How does a small protein hold on to a helical surface where greasy side chains lie among charged ones? Covering nonpolar groups frees water, but covering a charge costs energy unless a partner makes up for it. That is the problem posed by this site on a hemerythrin-like metal-binding protein from Chromatiaceae, where valine, leucine and phenylalanine sit alongside acidic residues, arginines and a proline-rich loop.

Target: MTRLLAWHDEWSLNIDVLDAEHRGLIEHLADICHRFGPEASPRRSGDAYALIDALSDLGEAVREHFKREEELMQTVGYEDIAEHRTEHALLMAEYTDQLRRWRAEGIDVFDEEAQDNARDWILDHILGADRDFAKAFHEIEDHLPAPDHPHDVEERSRLNAARRYP

Starting binder: MFLLPADEIYRFFSRVAKFLLKKGILSKEDYDKFMSYLKKAYKKAKGKEIDFEEVLEVLKEFVKKNQ

Predicted complex (target, then binder):
């Protein structure tokens, strides 16, 4: 039986933007599992490569996620960004090789073993180097006041505008 | 393009901007200018979504100015 793939709170980095990206990747994989798994509804596609195309799209979504993470890390001056980029490169190389093997085998069912491998590949990213970045980010955040709630910011701006002449 | 809820973008980039100010990577003047941009972007979003990549690109321009 395919395990239910759902977001777990233990995977949170307590960084809303990164958690949202990671949750989106988990949901993307879950959609592929649902559409192409062994218990999926009868497929009606005439495209023999539909599963492979879906897995390729997932890989590109992950590559774009890595790019955004690295740009953020560079912007904030994260000290271990070189190690993090190396991990991203190794993970992408692993997925690219796996996708080539799946394409050569002509898979059209996303079986439990393949699903487990894909899930573990995503989790290696979330539970690996991203936790190191999150730890560094949180150590600094503990010294900052909480940001104003966006509603409070909008209300303050409205009040300030009302006080000014034109 | 990577759209996220406006509340999440505002909260996150406020935290990042304060971090950069504390580390001296942003001047107080550039911090204030970025926060003004961010408040305007939030207001323009009308409670919907803001593009993460667009906001990050703007922040990167301020960071480059201080190098």
């Amino acid at each position: 039986m395919t395990r239910l793939l759902a977001w777990h709170d233990e995977w949170s980095l307590n960084i809303d933007v990164l958690d949202a990206e990671h949750r989106g990747l988990i949901e993307h994989l879950a959609d592929i599992c649902h559409r192409f798994g062994p218990e999926a509804s009868p497929r009606r596609s005439g495209d023999a490569y539909a599963l492979i195309d879906a897995l390729s799209d997932l890989g590109e979504a992950v590559r774009e996620h890595f790019k955004r993470e690295e740009e953020l890390m560079q912007t904030v001056g994260y000290e271990d960004i070189a190690e993090h980029r190396t991990e991203h490169a190794l993970l992408m190389a692993e997925y690219t090789d796996q996708l080539r093997r799946w394409r050569a085998e002509g898979i059209d069912v996303f079986d439990e073993e393949a699903q487990d491998n894909a899930r573990d590949w995503i989790l290696d990213h979330i539970l690996g180097a991203d936790r190191d970045f999150a730890k560094a980010f949180h150590e600094i955040e503990d010294h900052l006041p909480a940001p104003d709630h966006p509603h409070d910011v909008e209300e303050r701006s409205r009040l300030n505008a009302a006080r000014r002449y034109p | 393009m990577f759209l996220l809820p406006a509340d999440e973008i505002y909260r996150f980039f406020s935290r990042v901007a304060k971090f950069l100010l504390k580390k001296g990577i942003l001047s107080k003047e550039d911090y204030d200018k970025f926060m003004s941009y961010l408040k305007k972007a939030y207001k323009k979003a009308k409670g919907k979504e803001i593009d993460f990549e667009e906001v990050l690109e703007v922040l990167k321009e301020f960071v480059k100015k201080n190098q």

All structures and binding outcomes here are predictions from modelled interfaces, not measurements. The binder has 67 residues, with three helices and a short N-terminal stretch. Each trial mutates the incumbent, the best binder so far, and is compared with it.

Trial 1. A quick check on glutamate in place of Arg11, glutamine in place of Arg15 and phenylalanine in place of Leu56: predicted gain, loss or wash?

Result: Loss. The model cannot place this variant reliably. In the incumbent's first helix, Arg11 and Arg15 form salt bridges with target Asp16 and Glu141. Removing both positive charges and adding a negative one plausibly suits this acidic surface poorly, though the bulkier residue at 56 may contribute.

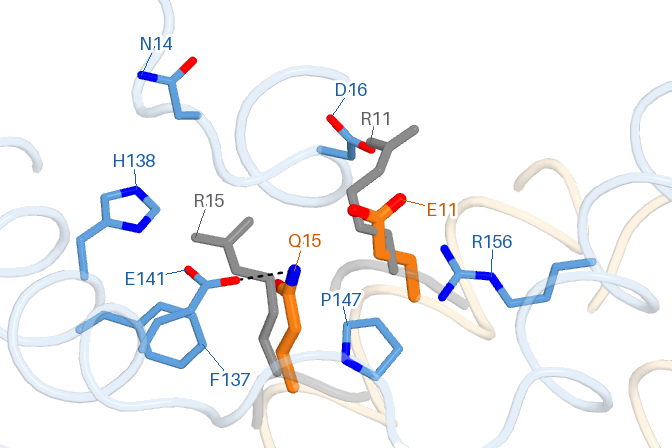
Gln15 and Glu11 near target Asp16, Phe137 and Glu141, with old side chains gray, new ones orange and target residues blue. The close-ups each come from a single predicted structure, whose polar contacts are dashed; only those that persist from model to model count as bonds in the text.

Trial 2. If the binder carried tyrosine in place of Phe12, lysine in place of Phe52 and isoleucine in place of Leu59, would its predicted binding strengthen?

Result: No, it would weaken greatly, with no dependable docking. Phe12 ordinarily rests on target Ile15, Val17 and Leu72, and Phe52, in the third helix, on target Val17 and Arg68. The likely trouble is a hydroxyl brought to a greasy patch and a positive charge set beside arginine.

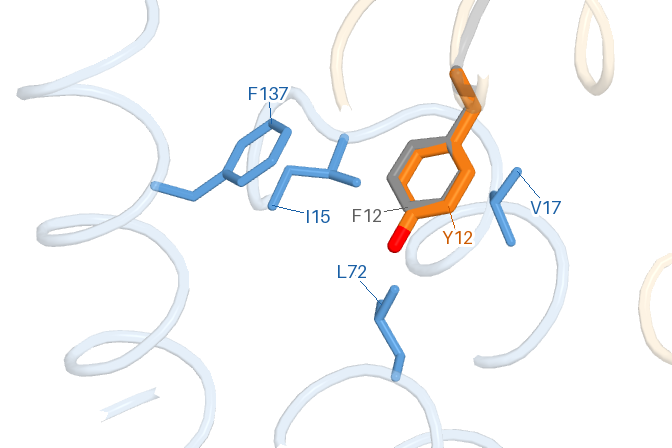
Tyrosine in place of Phe12, overlaid on the incumbent's pose, with target Ile15, Val17, Leu72 and Phe137.

Trial 3. Suppose there were tryptophan in place of Phe2, serine in place of Phe19 and asparagine in place of Ile25. Would the binder be predicted to bind more poorly?

Result: Yes, more poorly, and its position becomes uncertain. Serine is probably too small to replace Phe19 against target Val76 and Ile140. Tryptophan also enlarges the residue that meets target Glu21 and Arg68, while Ile25 only grazes the target. Their effects cannot be separated.

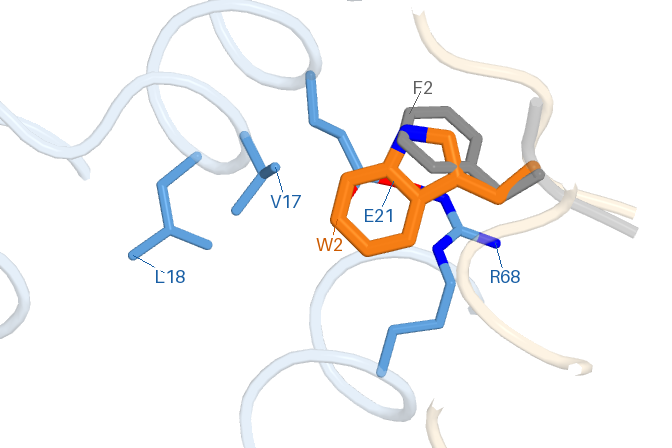
Tryptophan in place of Phe2, near target Val17, Glu21 and Arg68.

Trial 4. Consider tryptophan in place of Phe19, lysine in place of Tyr42 and alanine in place of Phe52: predicted gain, loss or wash?

Result: Loss. No trustworthy complex emerges. Alanine cannot cover target Val17 and Arg68 as Phe52 does, which may be costly, but the ring at 19 also grows and the ring of Tyr42 is removed from target Pro150.

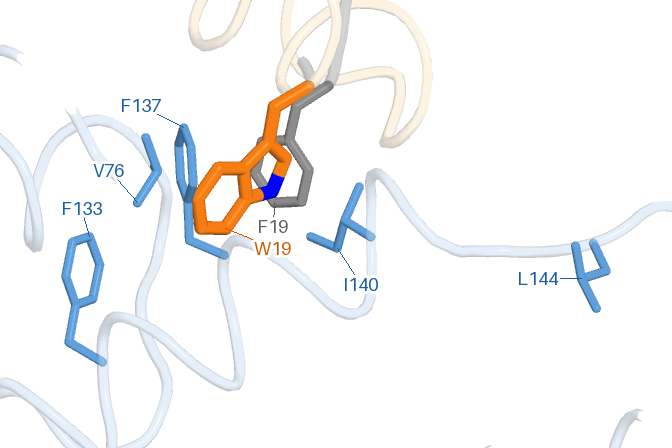
Tryptophan in place of Phe19, near target Val76, Phe137 and Ile140.

Trial 5. With leucine in place of Phe2, methionine in place of Glu8 and methionine in place of Val63, would predicted binding strengthen?

Result: Yes, it would, and this variant becomes the incumbent. Glu8 lay against target Asp16, acid beside acid, whereas uncharged Met8 also reaches target Val17 and Ala20. Met63 settles on target Thr75, which valine hardly reached, although binder Leu59 and Lys60 leave that threonine and Leu56 leaves target Leu72. Leu2 keeps its predecessor's partners. The methionines offer a plausible explanation, but neither is tested alone.

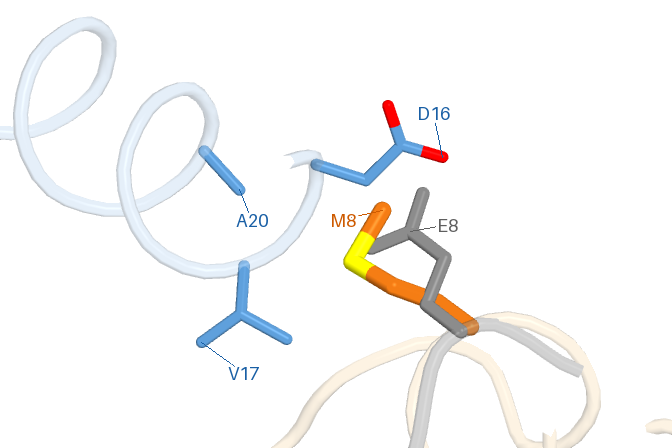
Methionine in place of Glu8, with target Asp16, Val17 and Ala20.

Trial 6. Suppose there were isoleucine in place of Arg15. Would predicted binding be poorer?

Result: No, better, and the mutation is kept. Arginine touched target Phe137 and Pro147 and formed a salt bridge with Glu141. Isoleucine simply lies against Glu141, while binder Arg11 switches its salt bridge from target Asp16 to Glu141. The acid thus still has a partner, and a compact nonpolar side chain may be cheaper to bury here than arginine.

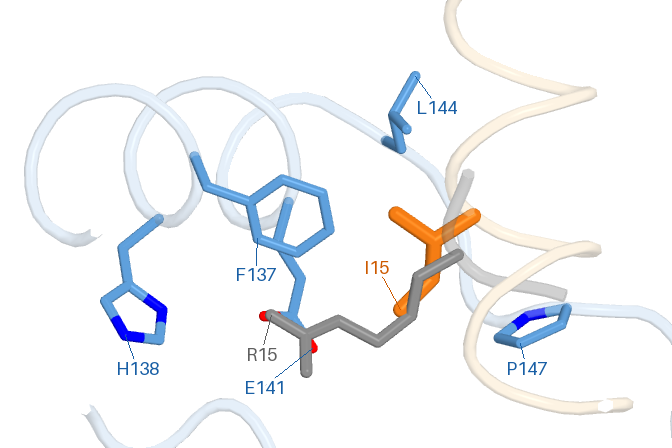
Isoleucine in place of Arg15, with target Phe137, Glu141 and Pro147.

Trial 7. Take glutamine in place of Arg11 and histidine in place of Phe12: predicted gain, loss or wash?

Result: A large loss. Gln11 gives up the bridge to target Glu141 and merely brushes Arg156. His12 still meets target Val17, Leu72 and Phe137 but loses target Ile15. An unpartnered acid and a polar ring among hydrocarbons could each be responsible.

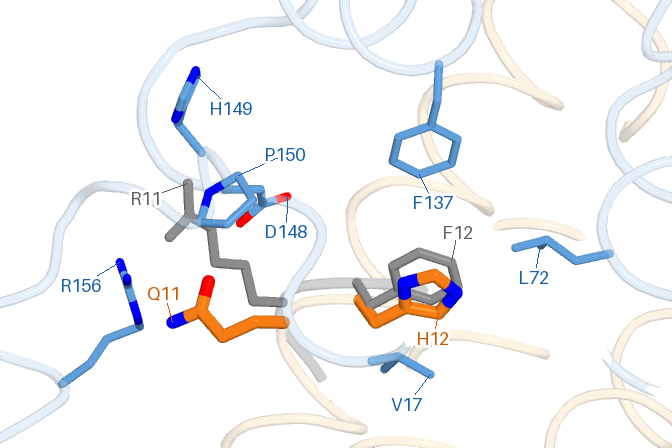
His12 and Gln11 with target Val17, Leu72, Phe137 and Arg156.

Trial 8. If the binder carried lysine in place of Leu2, glutamate in place of Met8 and valine in place of Met63, would predicted binding strengthen?

Result: No, it would weaken. Like charges now meet, with Lys2 near target Arg68 and Glu8 near target Asp16, and position 8 no longer reaches target Val17 or Ala20. Val63 withdraws from target Thr75 as binder Leu59 and Lys60 return to it. This fits a benefit from the methionines, though the lysine clouds the comparison.

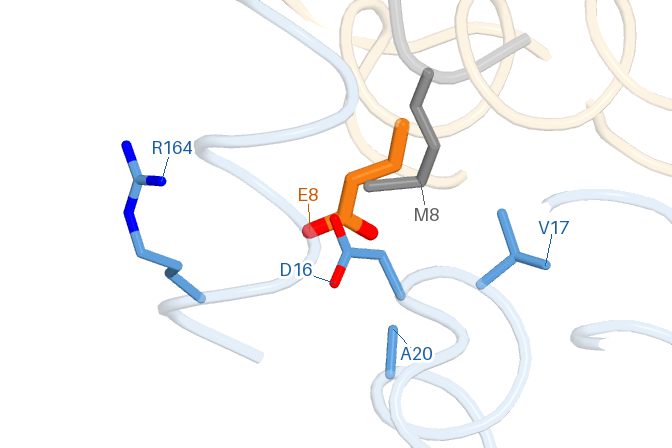
Glutamate in place of Met8, with target Asp16, Val17 and Ala20.

Trial 9. Suppose there were lysine in place of Leu2 and phenylalanine in place of Leu4. Would predicted binding be poorer?

Result: Yes, poorer. Phe4, in the short N-terminal strand, extends leucine's contact with target Val17 to Ala20 and Glu21, but Lys2 again sits near target Arg68. Repulsion may outweigh the added packing, or the ring itself may fit badly.

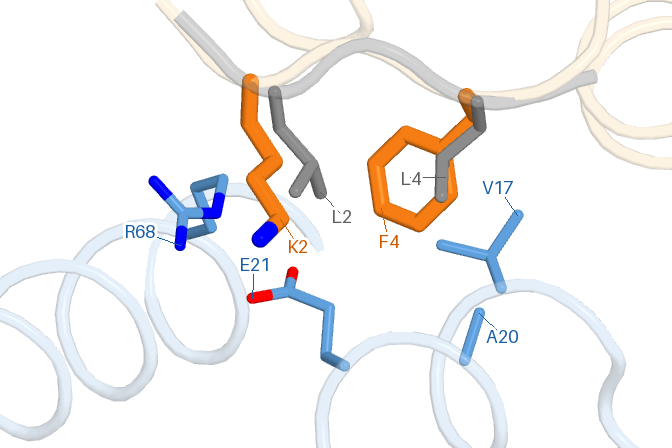
Lys2 and Phe4 with target Val17, Ala20, Glu21 and Arg68.

Trial 10. Check histidine in place of Leu2, asparagine in place of Met8 and phenylalanine in place of Met63: predicted gain, loss or wash?

Result: A large loss, leaving the binding geometry unresolved. Short, polar asparagine seems a poor substitute for methionine over target Val17 and Ala20. Histidine beside target Arg68 and a rigid ring beside target Thr75 are also suspects.

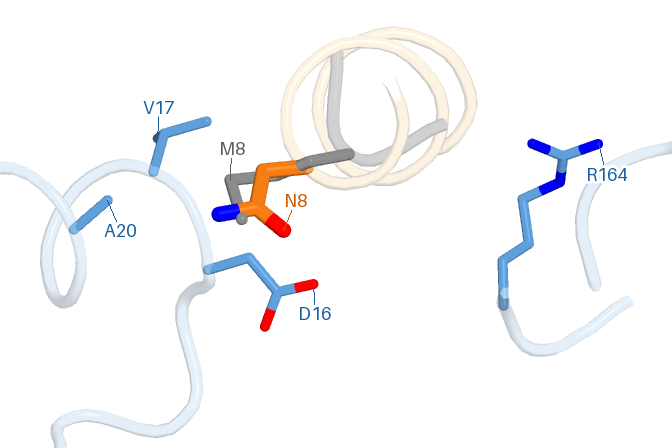
Asparagine in place of Met8, near target Asp16, Val17 and Ala20.

Trial 11. With leucine in place of Phe12, arginine in place of Lys18 and methionine in place of Leu56, would predicted binding strengthen?

Result: Yes, and all three carry forward. Leu12 loses target Ile15 but keeps Val17, Leu72 and Phe137, so this patch apparently does not require an aromatic ring. Arg18 lies on target Leu144 and Pro147 as lysine did, with its hydrogen bond moving from the backbone of Ala146 to that of Pro145. Met56 keeps target Glu71 and trades Thr75 for Leu72, while binder Val16 gains target Val76. Better overall fit is a reasonable inference.

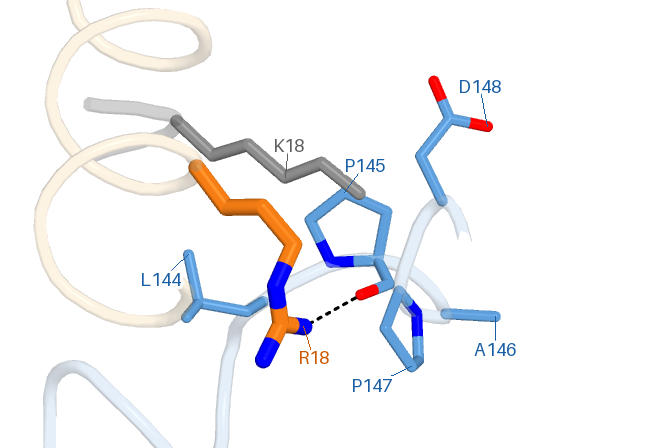
Arginine in place of Lys18, with target Leu144, Pro145, Ala146 and Pro147.

Trial 12. Suppose there were phenylalanine in place of Leu2 and histidine in place of Phe19. Would predicted binding be poorer?

Result: No, better, making this the new incumbent. His19 preserves ring packing on target Val76 and Ile140 and adds a hydrogen bond to the Val76 backbone. That partner may be what makes a polar ring acceptable here. Phe2 meets target Glu21 and Arg68 just as leucine did, and binder Met56 picks up target Thr75. Either mutation could supply the gain.

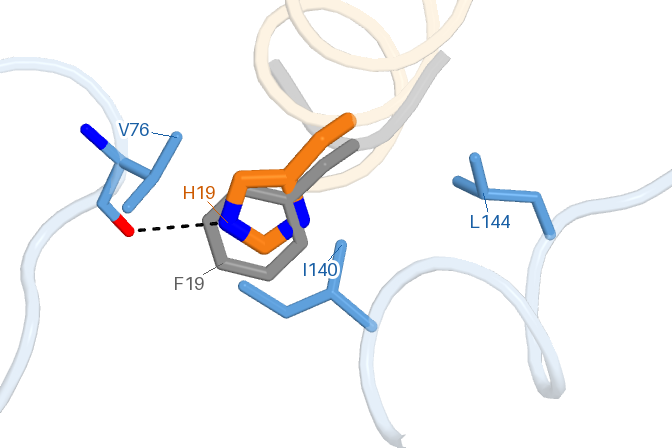
Histidine in place of Phe19, with target Val76, Ile140 and Leu144.

Trial 13. Consider phenylalanine in place of Leu12, glutamine in place of Lys28 and aspartate in place of Lys39: predicted gain, loss or wash?

Result: Loss. Phe12 regains target Ile15, Asp39 hydrogen-bonds to target His151 where lysine only leaned on it, and position 28 still has no lasting contact. However, the binder shifts. Its Lys22 reaches target Pro145, but Arg18 loses both its backbone bond there and its contact with Pro147, which may cost more than the new contacts repay.

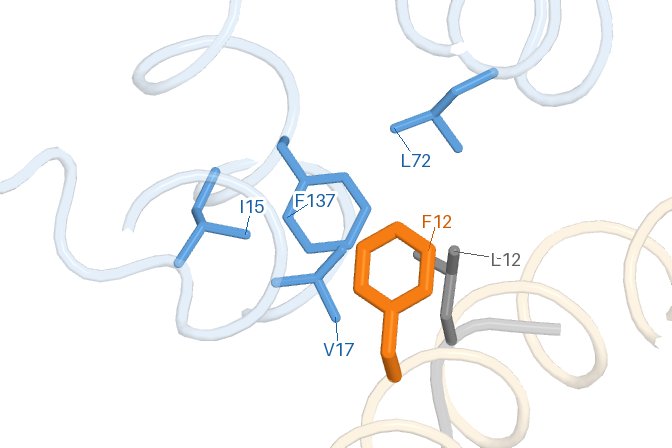
Phenylalanine in place of Leu12, with target Ile15, Val17, Leu72 and Phe137.

Trial 14. If the binder carried tryptophan in place of Phe2, would predicted binding strengthen?

Result: No, it would weaken. The larger ring has the same partners, target Glu21 and Arg68, while binder Arg11 loses its bridge to target Glu141. Extra bulk may disturb the binder's seating, but the local contacts do not explain the loss.

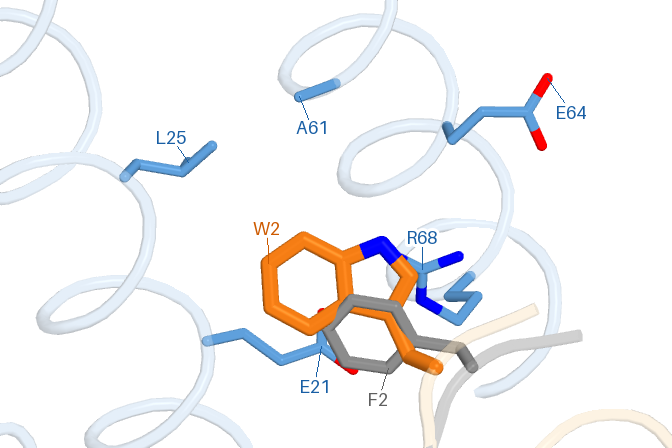
Tryptophan in place of Phe2, with target Glu21, Glu64 and Arg68.

Trial 15. Suppose there were glutamate in place of Phe52 and asparagine in place of Met56. Would predicted binding be poorer?

Result: Yes, much poorer, with no credible placement. These third-helix neighbours ordinarily cover target Val17, Arg68, Glu71, Leu72 and Thr75. Glutamate could in principle pair with Arg68, but stripping away so much nonpolar surface probably matters more.

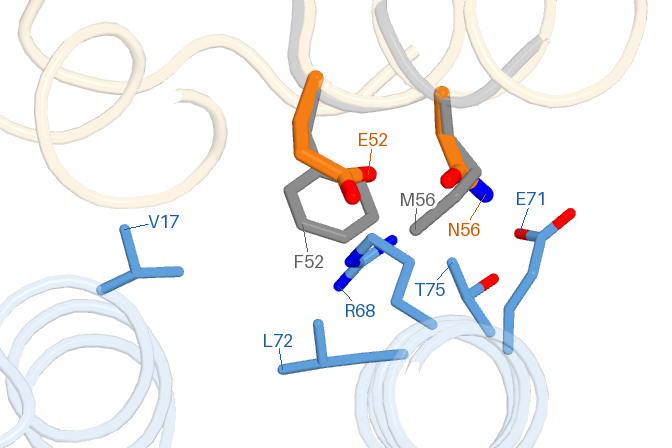
Asn56 and Glu52, overlaid on the incumbent's pose, with target Val17, Arg68, Glu71, Leu72 and Thr75.

Trial 16. Take aspartate in place of Phe2, tryptophan in place of His19 and histidine in place of Met56: predicted gain, loss or wash?

Result: Loss. Asp2 forms a salt bridge with target Arg68 but also approaches the acidic Glu21. Trp19 keeps the bond to the target's Val76 backbone and adds Leu144, His56 hydrogen-bonds to target Thr75, and the binder shifts. The new polar interactions may fail to repay the repulsion and the cost of shedding water.

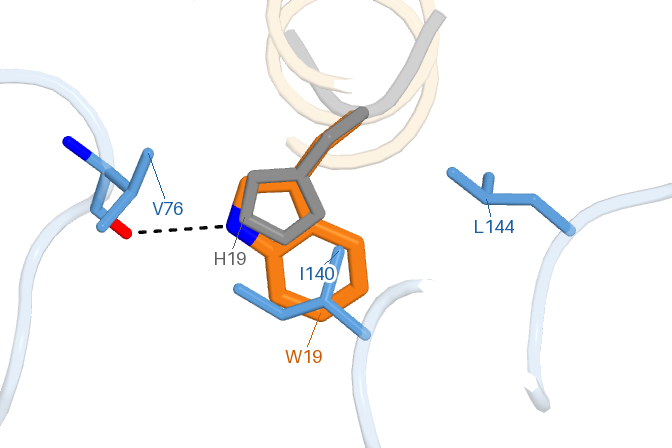
Tryptophan in place of His19, with target Val76, Ile140 and Leu144.

Trial 17. With asparagine in place of Lys60, would predicted binding strengthen?

Result: No, it would stay about the same, so the incumbent stands. A hydrogen bond to target Glu71 replaces lysine's salt bridge, and binder Arg11 gains a bridge to target Asp16. The charge at 60 appears dispensable.

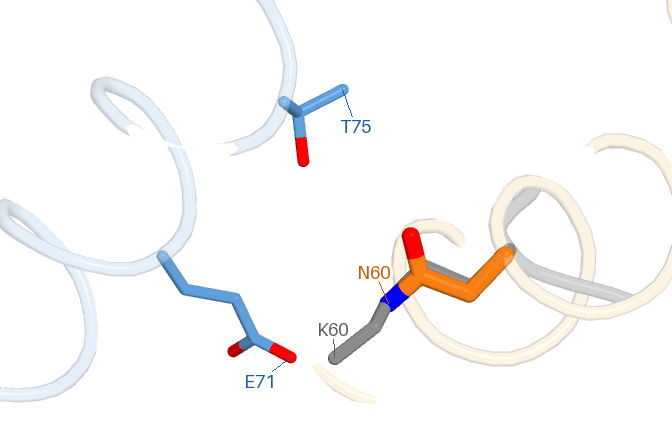
Asparagine in place of Lys60, with target Glu71 and Thr75.

The best design is the one from trial 12, predicted to bind far better than the start, with a confidently modelled interface. It carries Met8, Leu12, Ile15, Arg18, His19, Met56 and Met63, and position 2 is once again phenylalanine.

Final binder: MFLLPADMIYRLFSIVARHLLKKGILSKEDYDKFMSYLKKAYKKAKGKEIDFEEVMEVLKEFMKKNQ

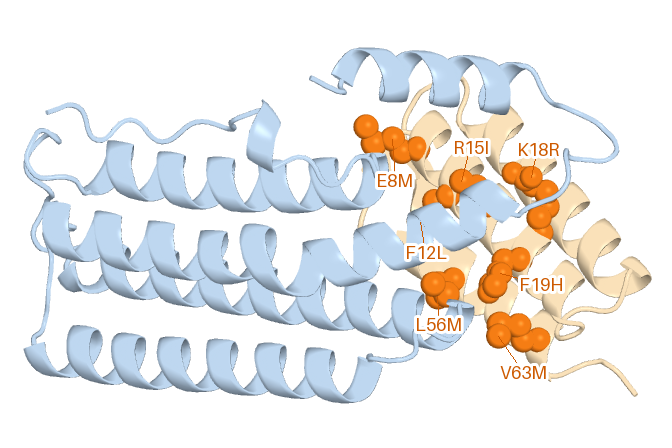
The final complex, with the target pale blue, the binder pale orange and side chains that differ from the start as orange spheres.

What does this target want? The predictions favor nonpolar cover over its Val17, Ala20, Leu72, Thr75 and Phe137, supplied by binder Met8, Leu12, Phe52, Met56 and Met63. Phenylalanine or leucine at binder position 2 suits the space by target Glu21 and Arg68. Isoleucine is preferred to arginine at 15, with Arg11 available to pair with target Glu141. Polar groups appear to suit places where a partner awaits, as Arg18 and His19 find in the target backbone, and position 60 accepts lysine or asparagine. Most of these preferences come from grouped mutations and remain inferences.

The predictions argue against charge or tryptophan at binder position 2, acidic or short polar residues at 8, polar rings at 12, and small or charged replacements for Phe52. They also give no support to adding bulk or hydrogen bonds at the cost of shifting the binder from its seat.